User: Which surface of maltose O-acetyltransferase from Vibrio does this minibinder cover?

Target: MAWGRFEVVCPENVKFGNNLTINPGVYLNAATTLTIGDNVALSAGSKIITTSLKDDGMESKMHVNNPVIIGSNVQIGAGAIVLSGVNIGDHVIVAAGSVVTKDIPSNSVVAGCPAKKIRDLNL

Starting binder: MSDKFKLKAGSKVYLILTDEKGEVLFEGESEIELNEDNKLKFKDVPDIILSYKGPRAIIEFLD

A model of the two together, with the target as the first chain:
Amino acid sequence: MAWGRFEVVCPENVKFGNNLTINPGVYLNAATTLTIGDNVALSAGSKIITTSLKDDGMESKMHVNNPVIIGSNVQIGAGAIVLSGVNIGDHVIVAAGSVVTKDIPSNSVVAGCPAKKIRDLNL
Amino acid sequence: MSDKFKLKAGSKVYLILTDEKGEVLFEGESEIELNEDNKLKFKDVPDIILSYKGPRAIIEFLD
């Protein structure tokens, strides 16, 4: 069934390390560079997006592409969305359904829309 | 402990690659490759096609 698939826009812009898991329904928009480290899991229906519109009051209607970097030992929860220009560190859990609008430091668990750090990830 | 949905060099996939208008550039079985920069490639897709501006890839794991 088509529901067991994932989609990538501009696949040549995706860089990934070892042990990357991509569950069904994942959407990767790599209009510019998307870099993913080692031991990363993208849970079902999660989305990573490298494009947005220029924030000039919609005067230009121009697209702006900002790379996304995801470190190592990261889980992106089911249905979570990572927006353009976000850098996610190492050892991070993004809770299901979260919308990540800002960088996430290493050793973090974040949740919500917009996602906020809710605790350290104890190693 | 399953490696289900693991994306790695050698992973066998069914690939549908389209342009921005939905025209099919490639469809069929292929295999995941990595170049020296660890960029995503497909064994049966020439670089000129893969680098075509704005392509969309729909990927299904076969193993």

Advisor: It covers the target's N-terminal strands, their connecting loops and a short helical turn, roughly R5 to P24. Every structure and outcome here is a model's prediction, not an experimental measurement.

User: The first round swaps K39R and P55A into the binder. Is that likely to strengthen binding?

Advisor: Yes, likely, and this becomes the current lead. A55 keeps proline's backbone hydrogen bond to target C10, though it loses the packing there. R39 still lies against target K15, with their positive charges now close. Elsewhere, binder F5 gains contact with target W3, and binder L7 with target F6. Those additions may help, but neither swap can be credited alone.

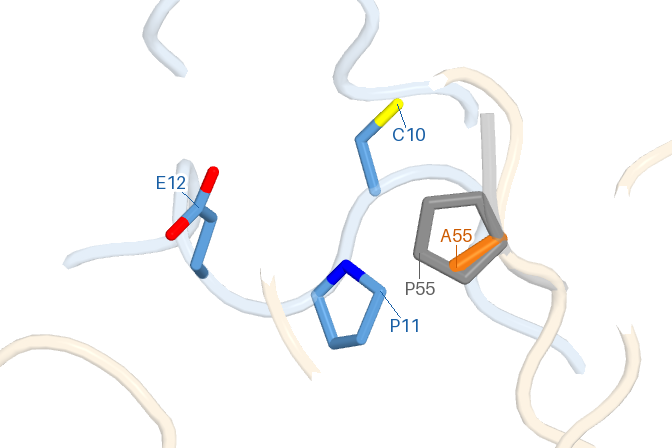
P55A beside target C10, P11 and E12, with the old side chain gray, the new one orange and target residues blue. Each close-up shows one of several predicted models, with close polar atoms joined by dashes; only those that persist from model to model count as bonds in the text.

User: Is predicted binding gained or reduced with M1S and F5N?

Advisor: Gained, so both carry forward. Binder position 1 has no steady contact either way. In the loop at position 5, asparagine gives up the ring's contacts with target W3, G4, N23 and P24, keeps the backbone bond to target I22, and hydrogen-bonds to target N23. Binder L7 loses target F6. A small polar group may suit this spot, though the swaps aren't separated.

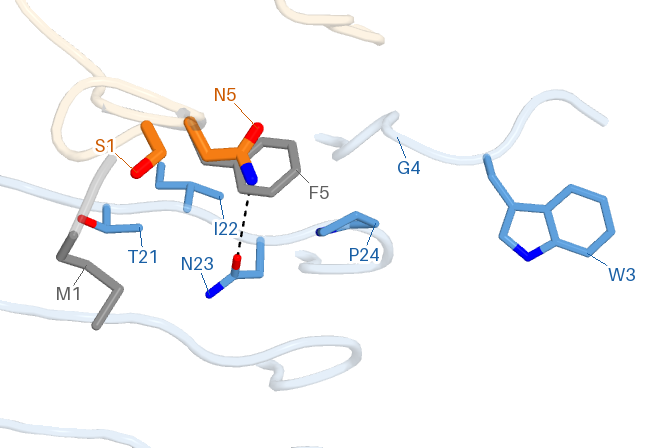
F5N and M1S, with target W3, G4 and T21 through P24.

User: Do A9P and D63N look favourable or unfavourable for binding?

Advisor: Favourable in the prediction, and both join the current lead. Neither loop position touches the target steadily, before or after, so the contacts don't explain the gain.

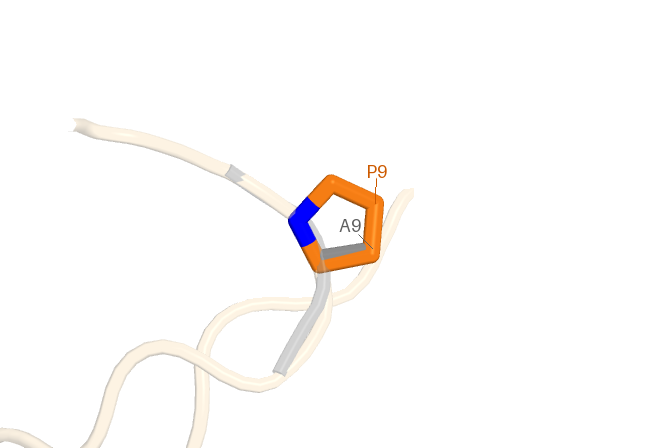
A9P, with no target residue near enough to draw.

User: Are L7R and L40N likely to strengthen binding?

Advisor: No, they probably weaken it greatly, and both are dropped. The model can no longer place the binder reliably. In the current lead, binder L7 nestles against target F16, L20 and I22, and binder L40 against target P11 and F16. Putting charged and polar groups on this greasy patch plausibly costs too much, but either swap could be responsible.

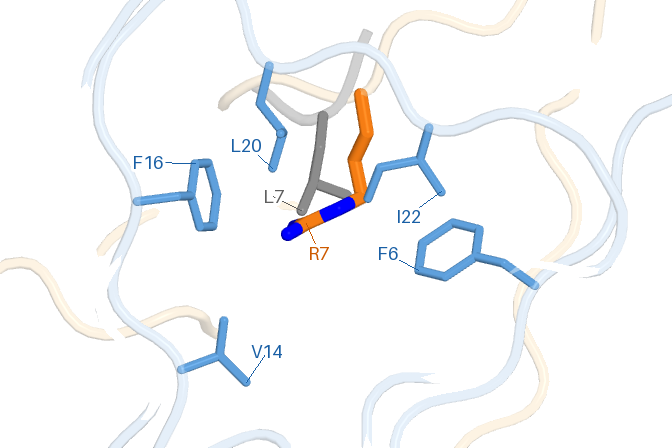
L7R with target F6, V14, F16, L20 and I22.

User: With L34F and F61Y, is modelled binding gained or reduced?

Advisor: Reduced, so the current lead stays. Binder F34 touches target F16 as leucine does. Binder Y61 keeps target F6 and adds a hydrogen bond to the backbone of target I22. However, binder L7 loses its packing with target L20 and I22 while gaining target F6. The larger side chains may disturb L7's fit enough to outweigh the new bond.

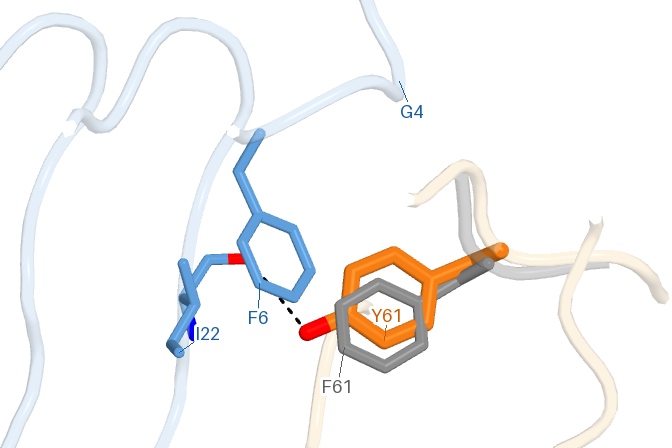
F61Y with target G4, F6 and I22.

User: Are K6Q and L7F predicted to be favourable or unfavourable?

Advisor: Unfavourable, and neither is kept. Binder Q6 hydrogen-bonds to target T21, which lysine only grazes. Binder F7 retains leucine's contacts and its backbone bond to target L20, and also reaches target F6. These added contacts don't explain the loss. The ring may fit less comfortably, but its effect isn't isolated.

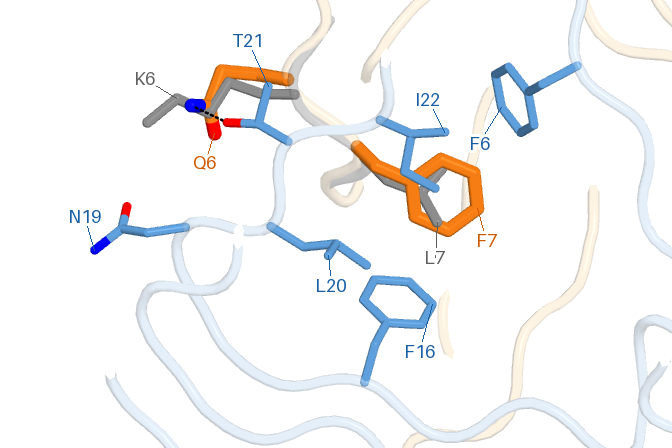
L7F and K6Q with target F6, F16 and N19 through I22.

User: Are D37E and I58V likely to strengthen binding?

Advisor: No, they're probably neutral, and the current lead stands. Either acid at binder position 37 only brushes target K15. On the binder's fourth strand, valine rests against target R5 as isoleucine does, and binder R56 picks up target V9. Both swaps preserve the side chain's character, which fits the outcome.

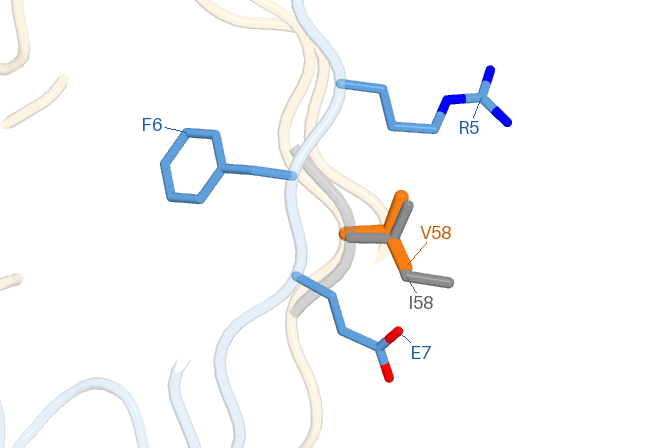
I58V with target R5, F6 and E7.

User: Is binding expected to be gained or reduced with N38D?

Advisor: Neither; it's about unchanged, so N38 stays. This residue on the binder's third strand hydrogen-bonds to target F16 backbone to backbone, which aspartate can do just as asparagine does.

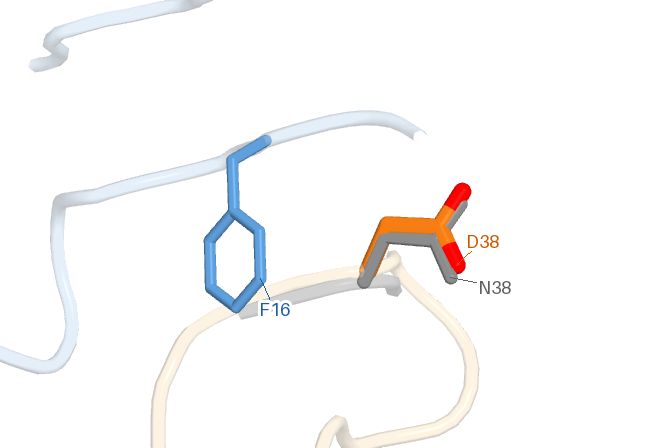
N38D beside target F16.

User: Does L50R look favourable or unfavourable?

Advisor: Unfavourable for predicted binding, so it is dropped. From the binder's helix, L50 sits against target P11 and E12. Arginine hardly reaches either and forms no salt bridge with the glutamate. Binder R56 gains target V9, but the lost nonpolar packing seems to matter more.

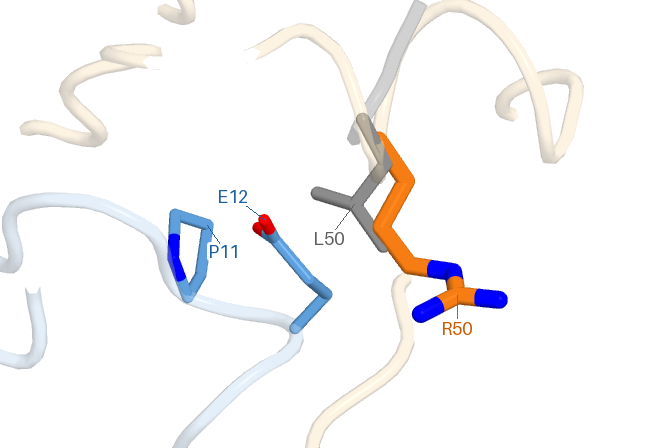
L50R with target P11 and E12.

User: Is L34K likely to strengthen binding?

Advisor: Yes, likely, and it enters the current lead. Like leucine, lysine on the binder's second strand lies against target F16, but it also hydrogen-bonds to the backbone of target F16 and G17. Its hydrocarbon stem presumably preserves the packing while its amino tip reaches carbonyl oxygens, something neither leucine nor phenylalanine can offer.

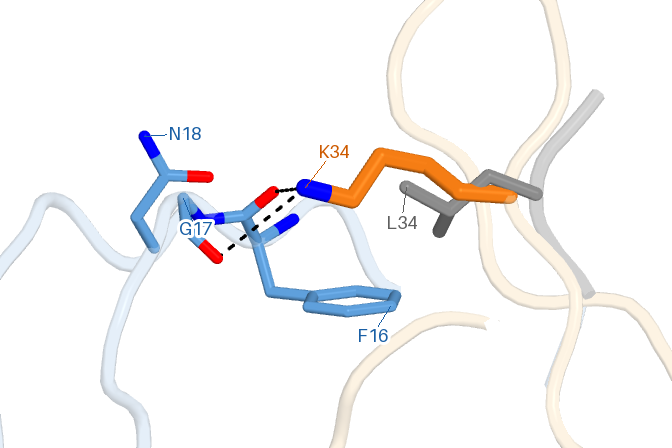
L34K with target F16, G17 and N18.

User: Is predicted binding gained or reduced with K4R and I58V?

Advisor: Neither; it's essentially unchanged, and they aren't adopted. Binder K4 has no steady partner, and arginine merely skims target T21. Binder V58 again holds the contact with target R5, suggesting that either branched side chain serves.

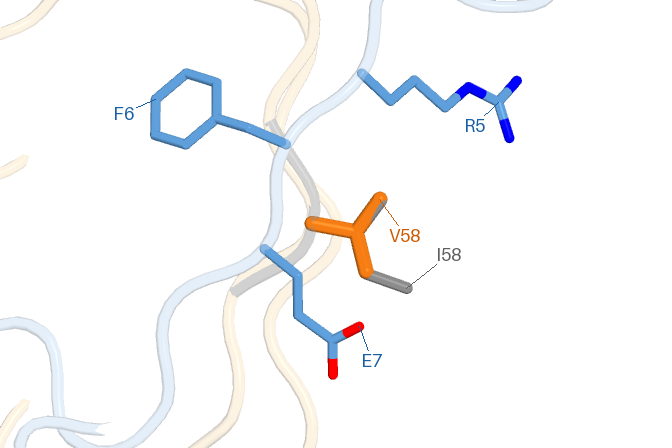
I58V beside target R5, F6 and E7.

User: Are R56E and E60Q favourable or unfavourable in the model?

Advisor: Strongly unfavourable, so both are discarded. The fourth strand loses its salt bridges, from binder R56 to target E7 and from binder E60 to target R5. E56 touches target V9 instead, and Q60 stays against target R5 without a charge. Binder I58 gains target E7 and binder F61 a backbone bond to target G4, but these apparently can't replace the charge pairing.

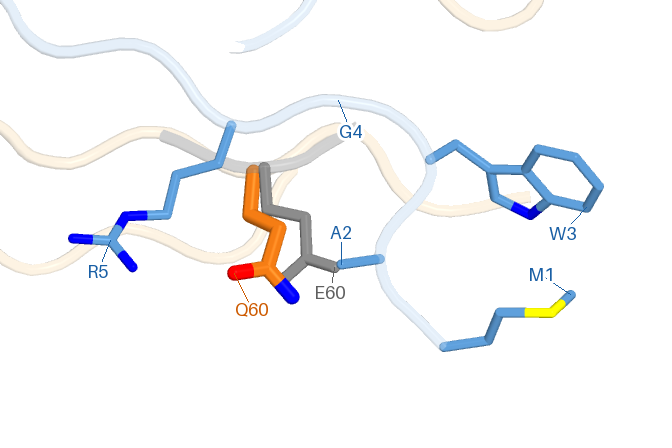
E60Q with target M1 through R5.

User: Are L50Q and F61G likely to strengthen binding?

Advisor: No, they probably weaken it, and the current lead holds. Binder Q50 makes only glancing contact with target P11 and E12. Binder G61 gains a backbone bond to target W3 but has no ring to cover target F6. Binder K34 also loses its hold on target F16 and G17. Binder L7, L40 and I59 gain some packing, seemingly too little, and the blame can't be divided between the swaps.

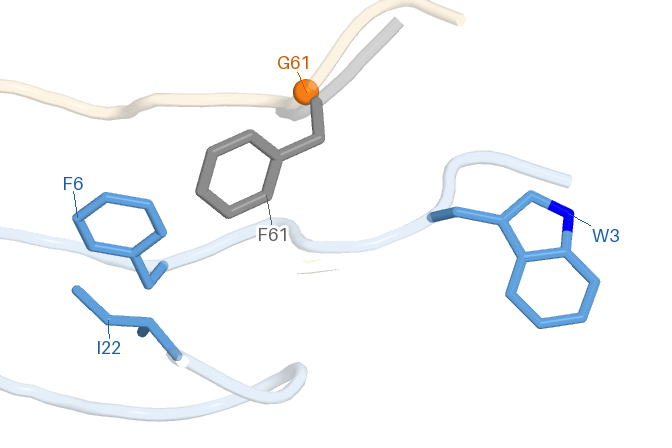
F61G with target W3, F6 and I22.

User: Is modelled binding gained or reduced with E60L?

Advisor: Reduced, so E60 stays. Leucine still touches target R5 and adds target A2, but it cannot form the salt bridge. Because this swap comes alone, it is good evidence that the charge at binder position 60 matters in the prediction.

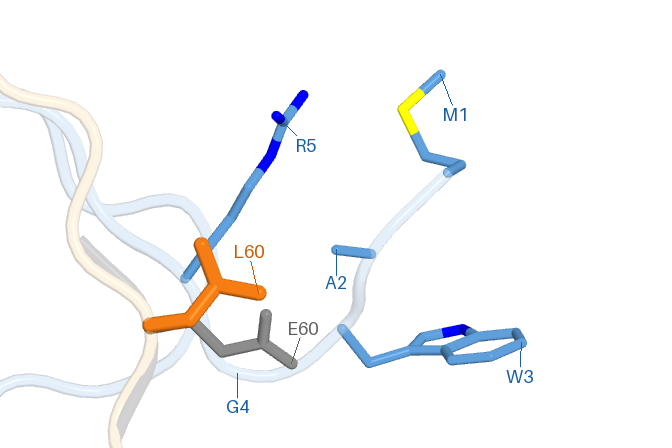
E60L with target M1 through R5.

User: Are S51Y and E60Q expected to be favourable or unfavourable?

Advisor: Unfavourable, and neither carries forward. On the binder's helix, tyrosine leans on target E12, which serine scarcely meets, and binder A57 gains target P11. But Q60 again lacks the salt bridge to target R5. That loss is the likely cause, given E60L, though tyrosine's own effect is unknown.

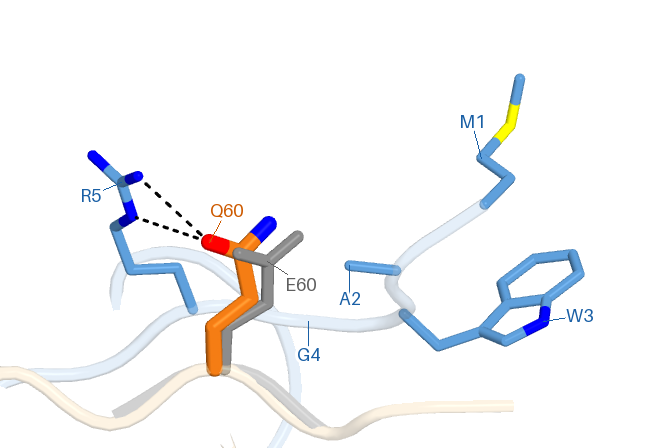
E60Q beside target M1 through R5.

User: Are I58P and F61L likely to strengthen binding?

Advisor: No, they probably weaken it sharply, and both are dropped. Binder P58 leaves target R5 and only grazes target F6 and E7, and binder E60 loses its salt bridge. Binder L61 still touches target F6, now joined by binder L7. Proline has no backbone NH and tends to distort strands, so it is a plausible cause, but the smaller side chain at 61 may contribute.

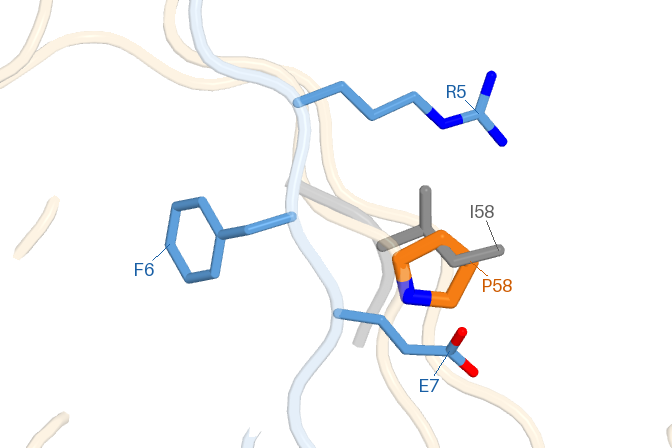
I58P with target R5, F6 and E7.

User: Is predicted binding gained or reduced with D37Y and L40N?

Advisor: Greatly reduced, so the current lead remains. No dependable bound arrangement emerges. Binder D37 is only at the fringe of target K15, whereas binder L40 covers target P11 and F16 and bonds to the backbone of target V14. Both designs containing L40N lose a reliable placement, which points to that swap, although it never appears alone.

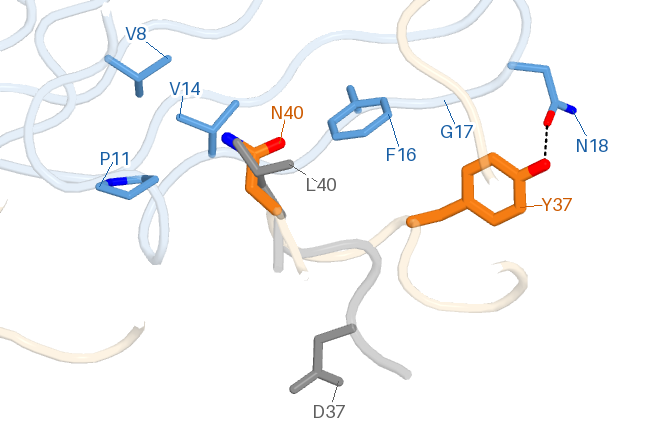
L40N and D37Y with target V8, P11, V14 and F16 through N18.

User: Does K4R by itself look favourable or unfavourable?

Advisor: Neither; it looks neutral for predicted binding, and K4 stays. Both side chains are positive, and neither makes steady target contact from this binder loop.

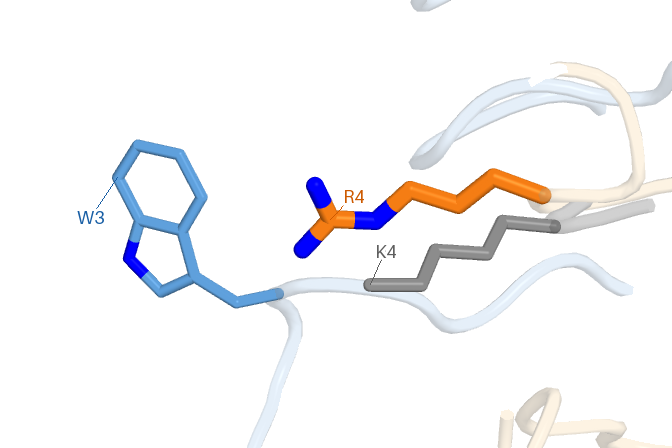
K4R near target W3.

User: Which design comes out best, and what does this target want?

Advisor: The best is the lead formed by L34K, which also carries M1S, F5N, A9P, K39R, P55A and D63N. Its modelled interface is confident, and it is predicted to bind far better than the start.

Final binder: SSDKNKLKPGSKVYLILTDEKGEVLFEGESEIEKNEDNRLKFKDVPDIILSYKGARAIIEFLN

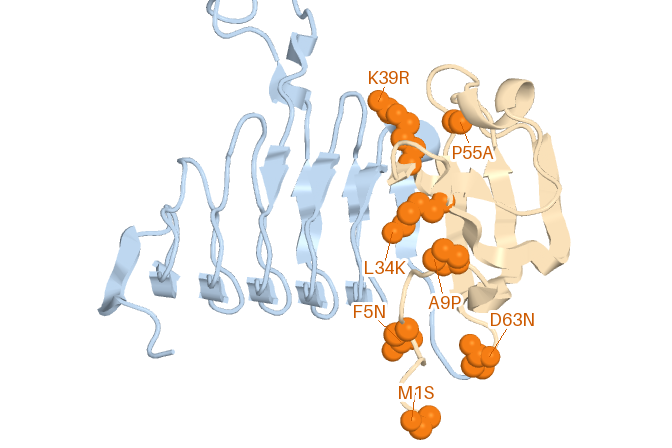
The final complex, with the target pale blue, the binder pale orange and side chains that differ from the start as orange spheres.

The predictions favor a binder that pairs backbone to backbone along the target's exposed strands. Binder N5 and L7 bond to target I22 and L20, binder N38 and L40 to target F16 and V14, and binder A55, A57 and I59 to target C10, V8 and F6.

Between these strands they favor nonpolar cover: leucine at binder 7 against target F16, L20 and I22, leucines at binder 40 and 50 around target P11, and phenylalanine at binder 61 on target F6. Binder F42 and I59 add to that cover, though neither is varied.

At the edges they favor well-placed polar groups. Lysine at binder 34 reaches the target backbone at F16 and G17, and glutamate at binder 60 pairs with target R5; both are supported by single swaps. Arginine at binder 56 facing target E7 and asparagine at binder 5 facing target N23 also look useful, on evidence from paired swaps.

Conservative changes at binder 4, 37, 38 and 58 appear tolerated. The predictions argue against polar replacements for the leucines at binder 7, 40 and 50, proline at 58, removing the salt bridges, and adding bulk simply to gain contacts.